Q: What surface does the binder cover?

A: A largely helical face, with adjoining loops, on a putative redox-active protein from Chloroflexota, possibly a single domain of it. The binder is a 75-residue minibinder. Every structure and outcome here is computed, not measured.

Q: These are the sequences we begin with.

Target: MKYSDEIILKAYQSGYEYEGTRGNCAQCVLAALMDTIGGIEDNIFQAAYGLHGGTVSNGVGTCGALAGAIIAIGTRYGRDRAAFDRGEKECKNDLLARELCNKFFEVYGGLTCEKVQTAIMGRSFNMKDPEERKLYLACGGHVDKCTSVVGNAAKWTIEILNQFEE

Starting binder: GRYRDYRRYDEEEYRRYYEDYKKEFEERKAIVEEVFKAVREEIAKRGTGKISVEEYEKLLQKYFKIVREERARRQ

Predicted starting complex, target first:
């Protein structure tokens, strides 16, 4: 295994804490991974900004924590631009990304922000509505619900990397 | 729905929403930071900080309860 249990715990802690203090699940997962395993450029971190709240707070998009973790996998195993230009399609990305999606299905029952919120808080919230944001906070958003999702996404990413990188 | 015309925001209404959001954000952040401090102190008492994620999560739940109760008493 390439990454220790201590590194995995640190990624969980950092992701949890960043989501609690900074917000934007996608960026919080990426920041946690940048702090622990590295290999993610600042422009990738910046580019993930819009993936928050089920895609710019629409709720129906991919969970931001999952989206951030998928980007992290892609920086290592995605098809690069030269391979794209050559029409190559084989890369290891989907093996790892599929395992992460399997974790989300198992634990949260789905991949979207709405499904993840429903699993952890009993409902989903319209994050573009100020009154709904207040309810989200009251139900544990940015406190102990989505914070744990970000922590898990960072942790599972490292565990999956260990599994596939030997 | 809850969608509004993004390009027609009333600047004063926007400022009030931002100020309310900032206040709520800071209160939430203060609670979370107090919890993180308490959890770190607890781990330090136990030695090198080699605990599992599951143990860390249990400490978080413990101190979220404690901090919320203490803050309710201070109000």

How are variants judged?

A: Each carries one or more replacements in the binder and is compared with the reference, the best design so far. The starting binder, our first reference, has no reliably predicted position on the target.

Q: Does binding get worse or better with the K29→E variant?

A: Worse, the prediction says, so the reference stays. The replacement turns a positive charge negative in the binder's first helix. Neither version docks convincingly, so contacts cannot explain the drop.

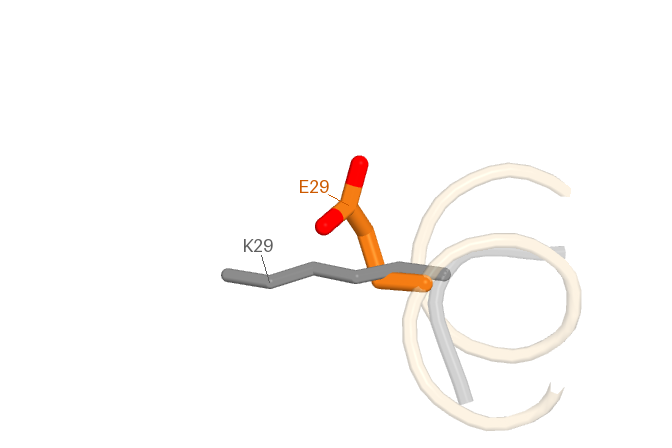
K29→E, with the old binder laid onto the new pose and no target residue near enough to draw; close-ups show the old side chain in gray, the new in orange and target residues in blue. These views use one predicted model apiece and draw its polar contacts as dashes; the text follows the consensus of the predictions, so the two can differ.

Q: How does F36→H affect recognition of the target?

A: Predicted recognition is essentially the same, and F36 remains. A smaller, more polar ring at this first-helix position leaves the binder's placement just as uncertain.

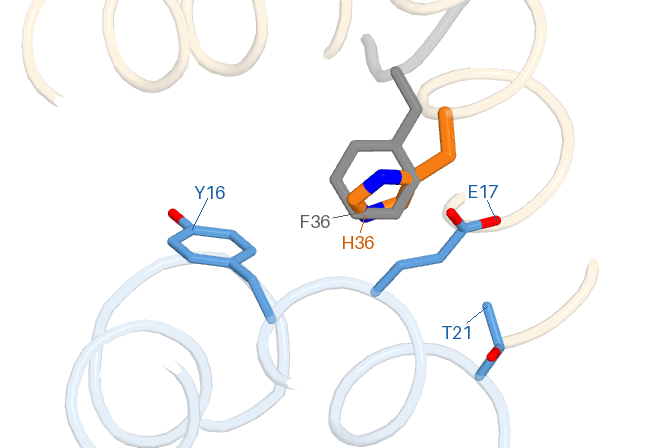
F36→H, with target residues Y16, E17 and T21.

Q: Verdict on Y9→W?

A: Beneficial in the model, and it becomes the reference. The binder now takes up a credible position, with W9, in the loop before the first helix, grazing target K128. A broad indole ring can lie against a lysine's hydrocarbon stem, but so light a touch hardly explains the gain.

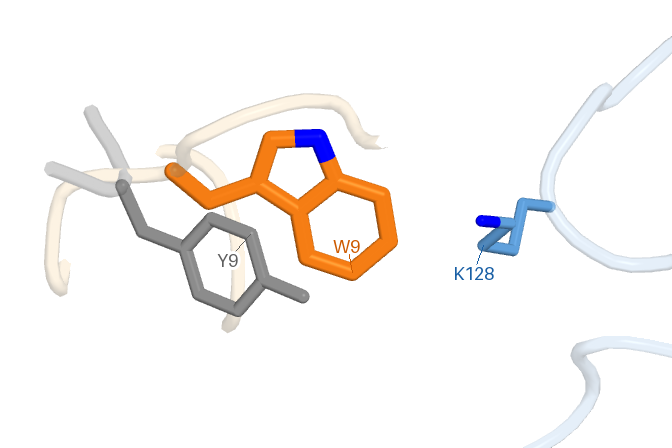
Y9→W beside target K128, with the old binder laid onto the new pose.

Q: Is F36→P/Y56→F a gain-of-affinity change?

A: No, predicted affinity falls sharply, and the variant is dropped. In the reference, binder F36 rests on target Y16 and E17. Binder Y56, in the second helix, lies against target L9, Y12 and Q13 and hydrogen-bonds to E17. The variant has no dependable placement. Proline tends to break helices, and phenylalanine lacks tyrosine's hydrogen-bonding hydroxyl, so either could be responsible.

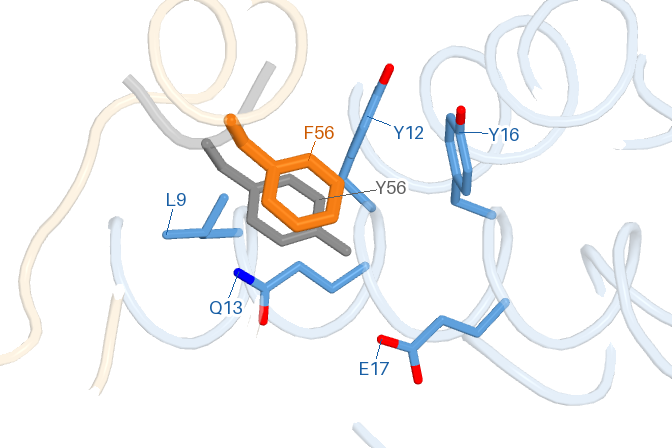
Y56→F, with target residues L9, Y12, Q13, Y16 and E17.

Q: Is binding better or worse with Y21→Q/F36→R?

A: Worse, by prediction, so neither is kept. Binder Y21, in the first helix, fits against target M127, R133 and H142 and hydrogen-bonds to that histidine. With both replacements, the docking becomes uncertain. Glutamine can hydrogen-bond but offers no flat ring, while arginine puts a charge where F36 meets target Y16 and E17. Their effects cannot be separated.

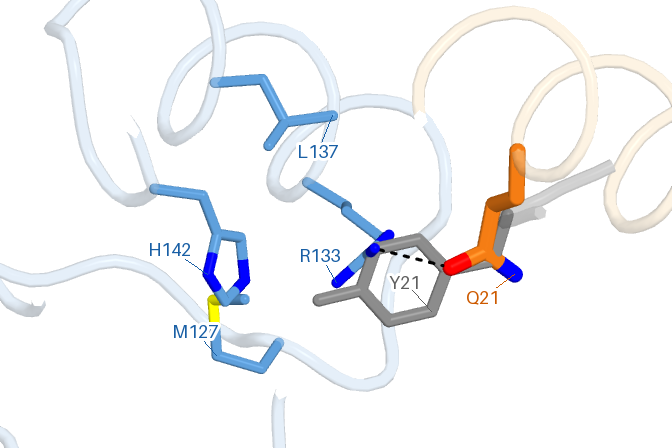
Y21→Q, with target residues M127, R133, L137 and H142.

Q: What does D5→E/Y56→H do to recognition?

A: Modelled recognition suffers, and the reference holds. Binder D5, in the opening loop, only brushes target K128, whereas Y56 has its seat on target L9, Y12 and Q13 and its bond to E17. Again the binder loses its defined position. Histidine may be too short to stand in for tyrosine, though the longer acid at position 5 could contribute.

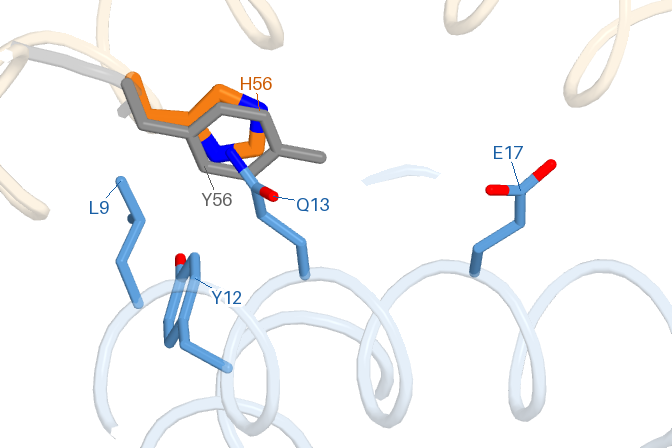
Y56→H, with target residues L9, Y12, Q13 and E17.

Q: Your verdict on R28→Y?

A: Predicted to be beneficial, and this is the new reference. From the first helix, binder R28 only skims target L137, A138 and V143, while Y28 settles against them. These side chains are nonpolar, so an aromatic ring plausibly suits them better than a flexible, charged arginine. With a single replacement, the credit is clear.

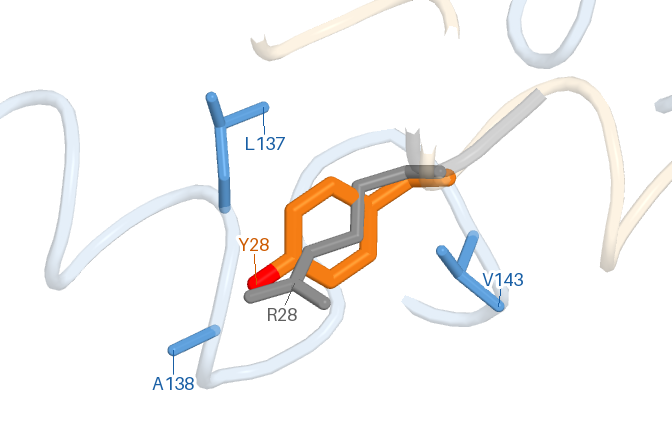
R28→Y, with target residues L137, A138 and V143.

Q: Does Y17→M/L60→I gain affinity?

A: No, computed affinity drops a long way, and both are discarded. Binder M17, in the first helix, grazes target M127, K128 and R133 just as Y17 does. In the second helix, I60 keeps the leucine's contact with target Y16 and adds V143. Binder F36 gains target G20 and T21, and binder Y56 gains Y16. However, binder Y21 stops packing against target H142, and binder Y28 leaves target A138. Those losses may outweigh the additions, but the contacts do not clearly explain so large a fall.

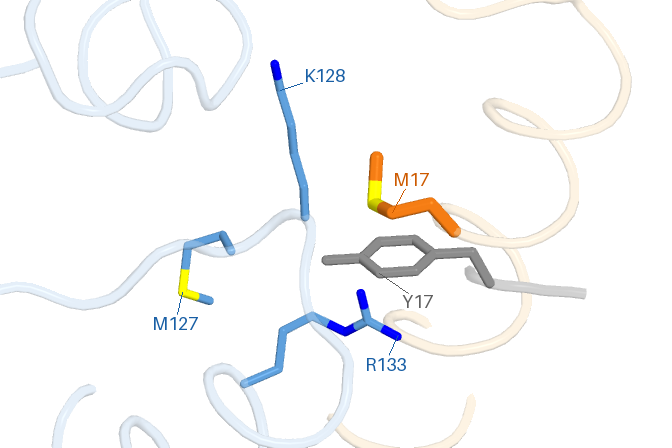
Y17→M, with target residues M127, K128 and R133.

Q: Does binding get worse or better with F64→A/R68→E?

A: Much worse, according to the prediction, so the reference is unchanged. Both sit in the second helix. Binder F64 covers target Y16, V143 and D144, but alanine reaches only D144. Binder R68 forms a salt bridge with D144, whereas E68 finds no lasting partner. Binder Y21 also slips off target H142. Lost nonpolar bulk and an acid placed near an acid are both plausible causes.

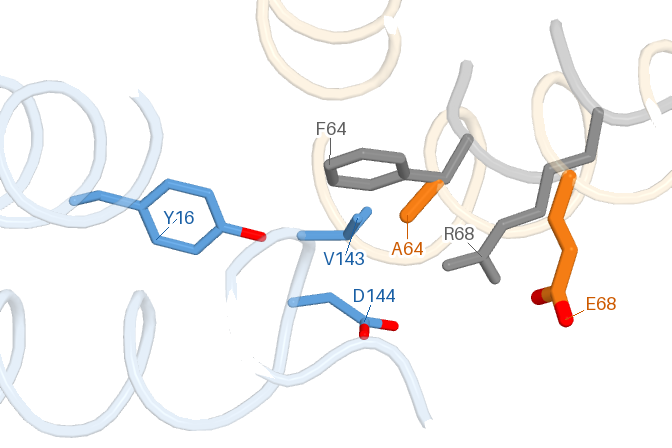
F64→A/R68→E, with target residues Y16, V143 and D144.

Q: Help me understand the effect of E33→R/F64→V on recognition.

A: Predicted recognition improves greatly, and the variant becomes the reference. In the first helix, binder R33 touches target T21 as lightly as E33 does. V64 gives up target Y16 but, unlike alanine, holds V143 as well as D144. Elsewhere, binder Y17 closes onto target M127, binder I31 meets target V143, and binder K29 hydrogen-bonds to the backbone of target T21. A medium-sized side chain at 64 may let the helices seat better, though neither replacement is tested alone. Binder R68 loses its salt bridge to target D144, so that pairing appears dispensable.

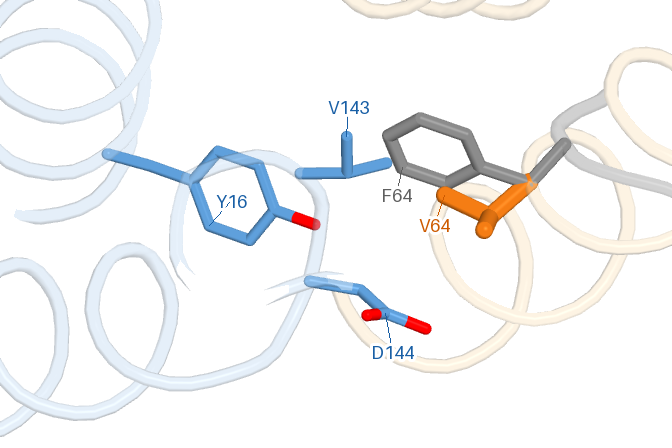
F64→V, with target residues Y16, V143 and D144.

Q: Verdict on D5→S/Y28→H?

A: Detrimental in the prediction, so it is set aside. Binder position 5 has no persistent target contact either way. H28 keeps target L137 but loses A138 and V143, and binder W9, Y17 and Y21 lose their packing against target K128, M127 and H142, respectively. The smaller, more polar ring is the likelier cause, in line with arginine's poorer fit there, though serine may play a part.

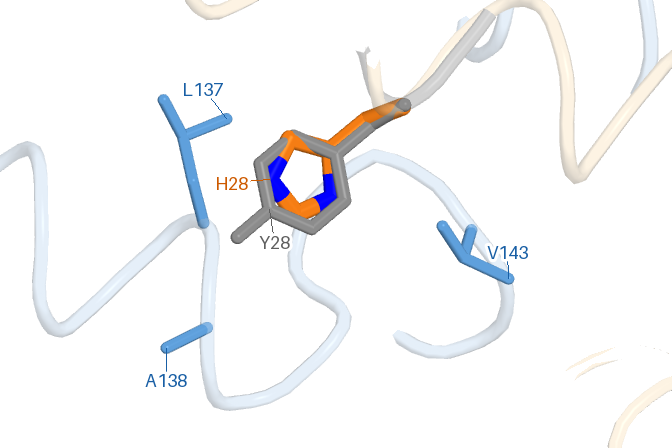
Y28→H, with target residues L137, A138 and V143.

Q: Is F36→L/R46→S a gain in affinity?

A: Yes, expected affinity improves, and both pass into the reference. Binder L36 stays against target E17 but lets go of Y16. Position 46, in the first helix, makes no lasting target contact as arginine or serine. Binder E57 also loses a salt bridge to target K155. The contacts do not explain the gain, but they suggest position 36 needs no aromatic ring.

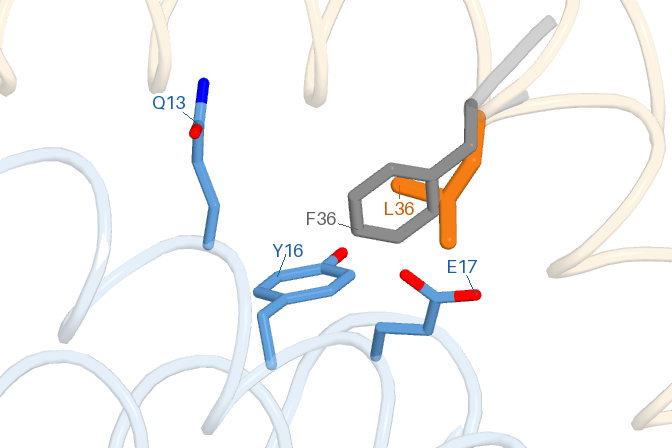
F36→L, with target residues Q13, Y16 and E17.

Q: Worse or better binding with K29→R/K58→A?

A: Most likely neither, going by the prediction, so both lysines stay. Like K29, binder R29 leans on target T21 and hydrogen-bonds to its backbone. Either long, positive side chain can donate that bond, which glutamate cannot. Position 58, in the second helix, stays clear of the target in both forms.

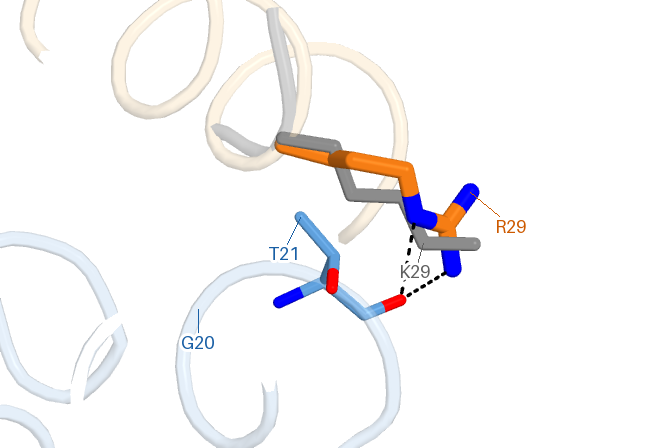
K29→R, with target residues G20 and T21.

Q: How does R2→Y bear on recognition?

A: Modelled recognition looks about the same, and R2 is retained. In the binder's opening loop, R2 hydrogen-bonds to target S124 and N126 and forms a salt bridge with E132, while lying near the like-charged R123. Y2 keeps none of this. Perhaps exposed polar bonds add little over bonds to water, or relief from repulsion offsets their loss.

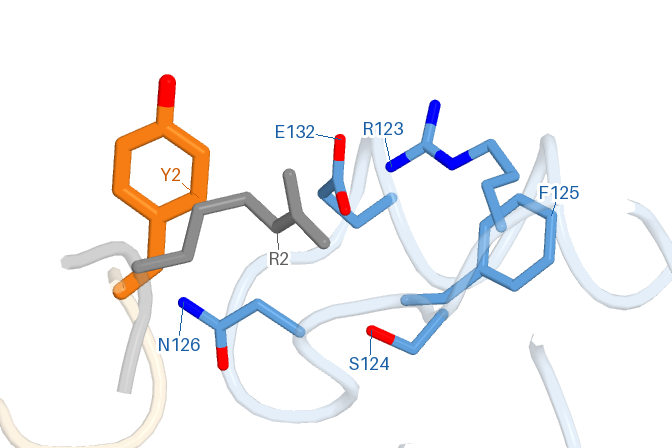
R2→Y, with target residues R123, S124, F125, N126 and E132.

Q: And the verdict on F25→M?

A: Neutral, as computed, so the reference keeps F25. That first-helix ring spreads over target G20, T21, R22, G23 and H142. Methionine keeps H142 and picks up L137 instead of the rest, while binder K29 loses its bond to the backbone of target T21. A flexible nonpolar side chain seems to compensate by packing elsewhere.

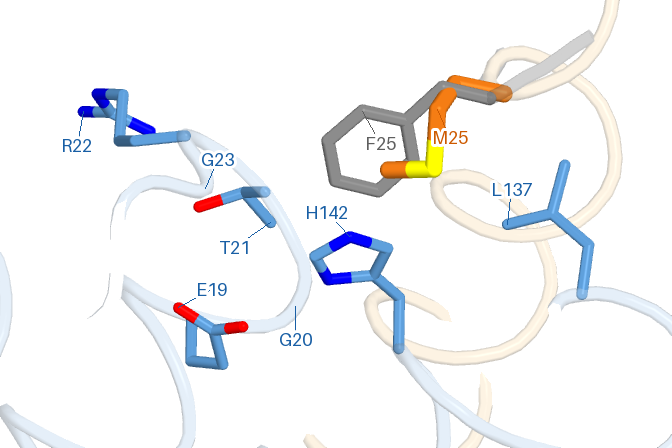
F25→M, with target residues E19, G20, T21, R22, G23, L137 and H142.

Q: Which design is best overall?

A: The one carrying Y9→W/R28→Y/E33→R/F36→L/R46→S/F64→V. Its predicted binding is far better than the starting binder's, and its interface is modelled with confidence.

Final binder: GRYRDYRRWDEEEYRRYYEDYKKEFEEYKAIVREVLKAVREEIAKSGTGKISVEEYEKLLQKYVKIVREERARRQ

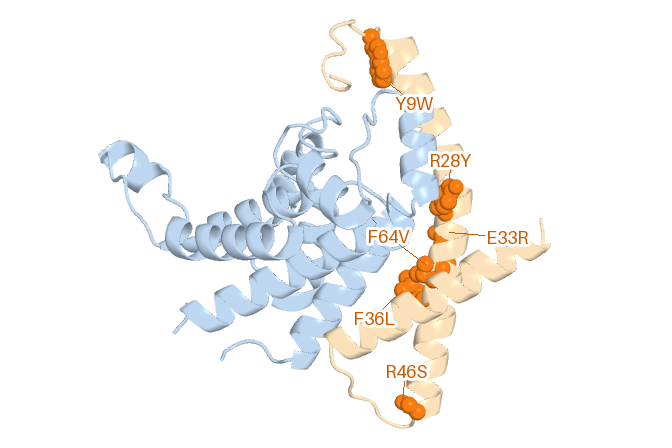
The whole final complex, with the target pale blue, the binder pale orange and side chains that differ from the start as orange spheres.

Q: What does this target want from a binder?

A: The predictions favor nonpolar cover for target L137, A138 and V143, with tyrosine at binder position 28 and I31, V32 and V64 also gathered around V143. They favor tryptophan at binder position 9, beside target K128. Both gains at 9 and 28 come from single replacements.

Evidence from paired replacements supports keeping binder Y21 against target M127, R133 and H142, and binder Y56 against target L9, Y12 and Q13. Medium-sized nonpolar side chains suit binder positions 36 and 64, though each arrives with a partner, S46 and R33 respectively. Binder position 29 takes lysine or arginine, 25 takes phenylalanine or methionine, and 2 tolerates losing its polar contacts.

The predictions argue against glutamate at binder position 29. Less certainly, they disfavor proline or arginine at 36, histidine at 28, replacing the tyrosines at 21 and 56, and the pairs Y17→M/L60→I and F64→A/R68→E. Several poorer variants loosen binder Y21 from target H142, so that contact looks worth protecting, whereas some salt bridges can go even as predicted binding improves.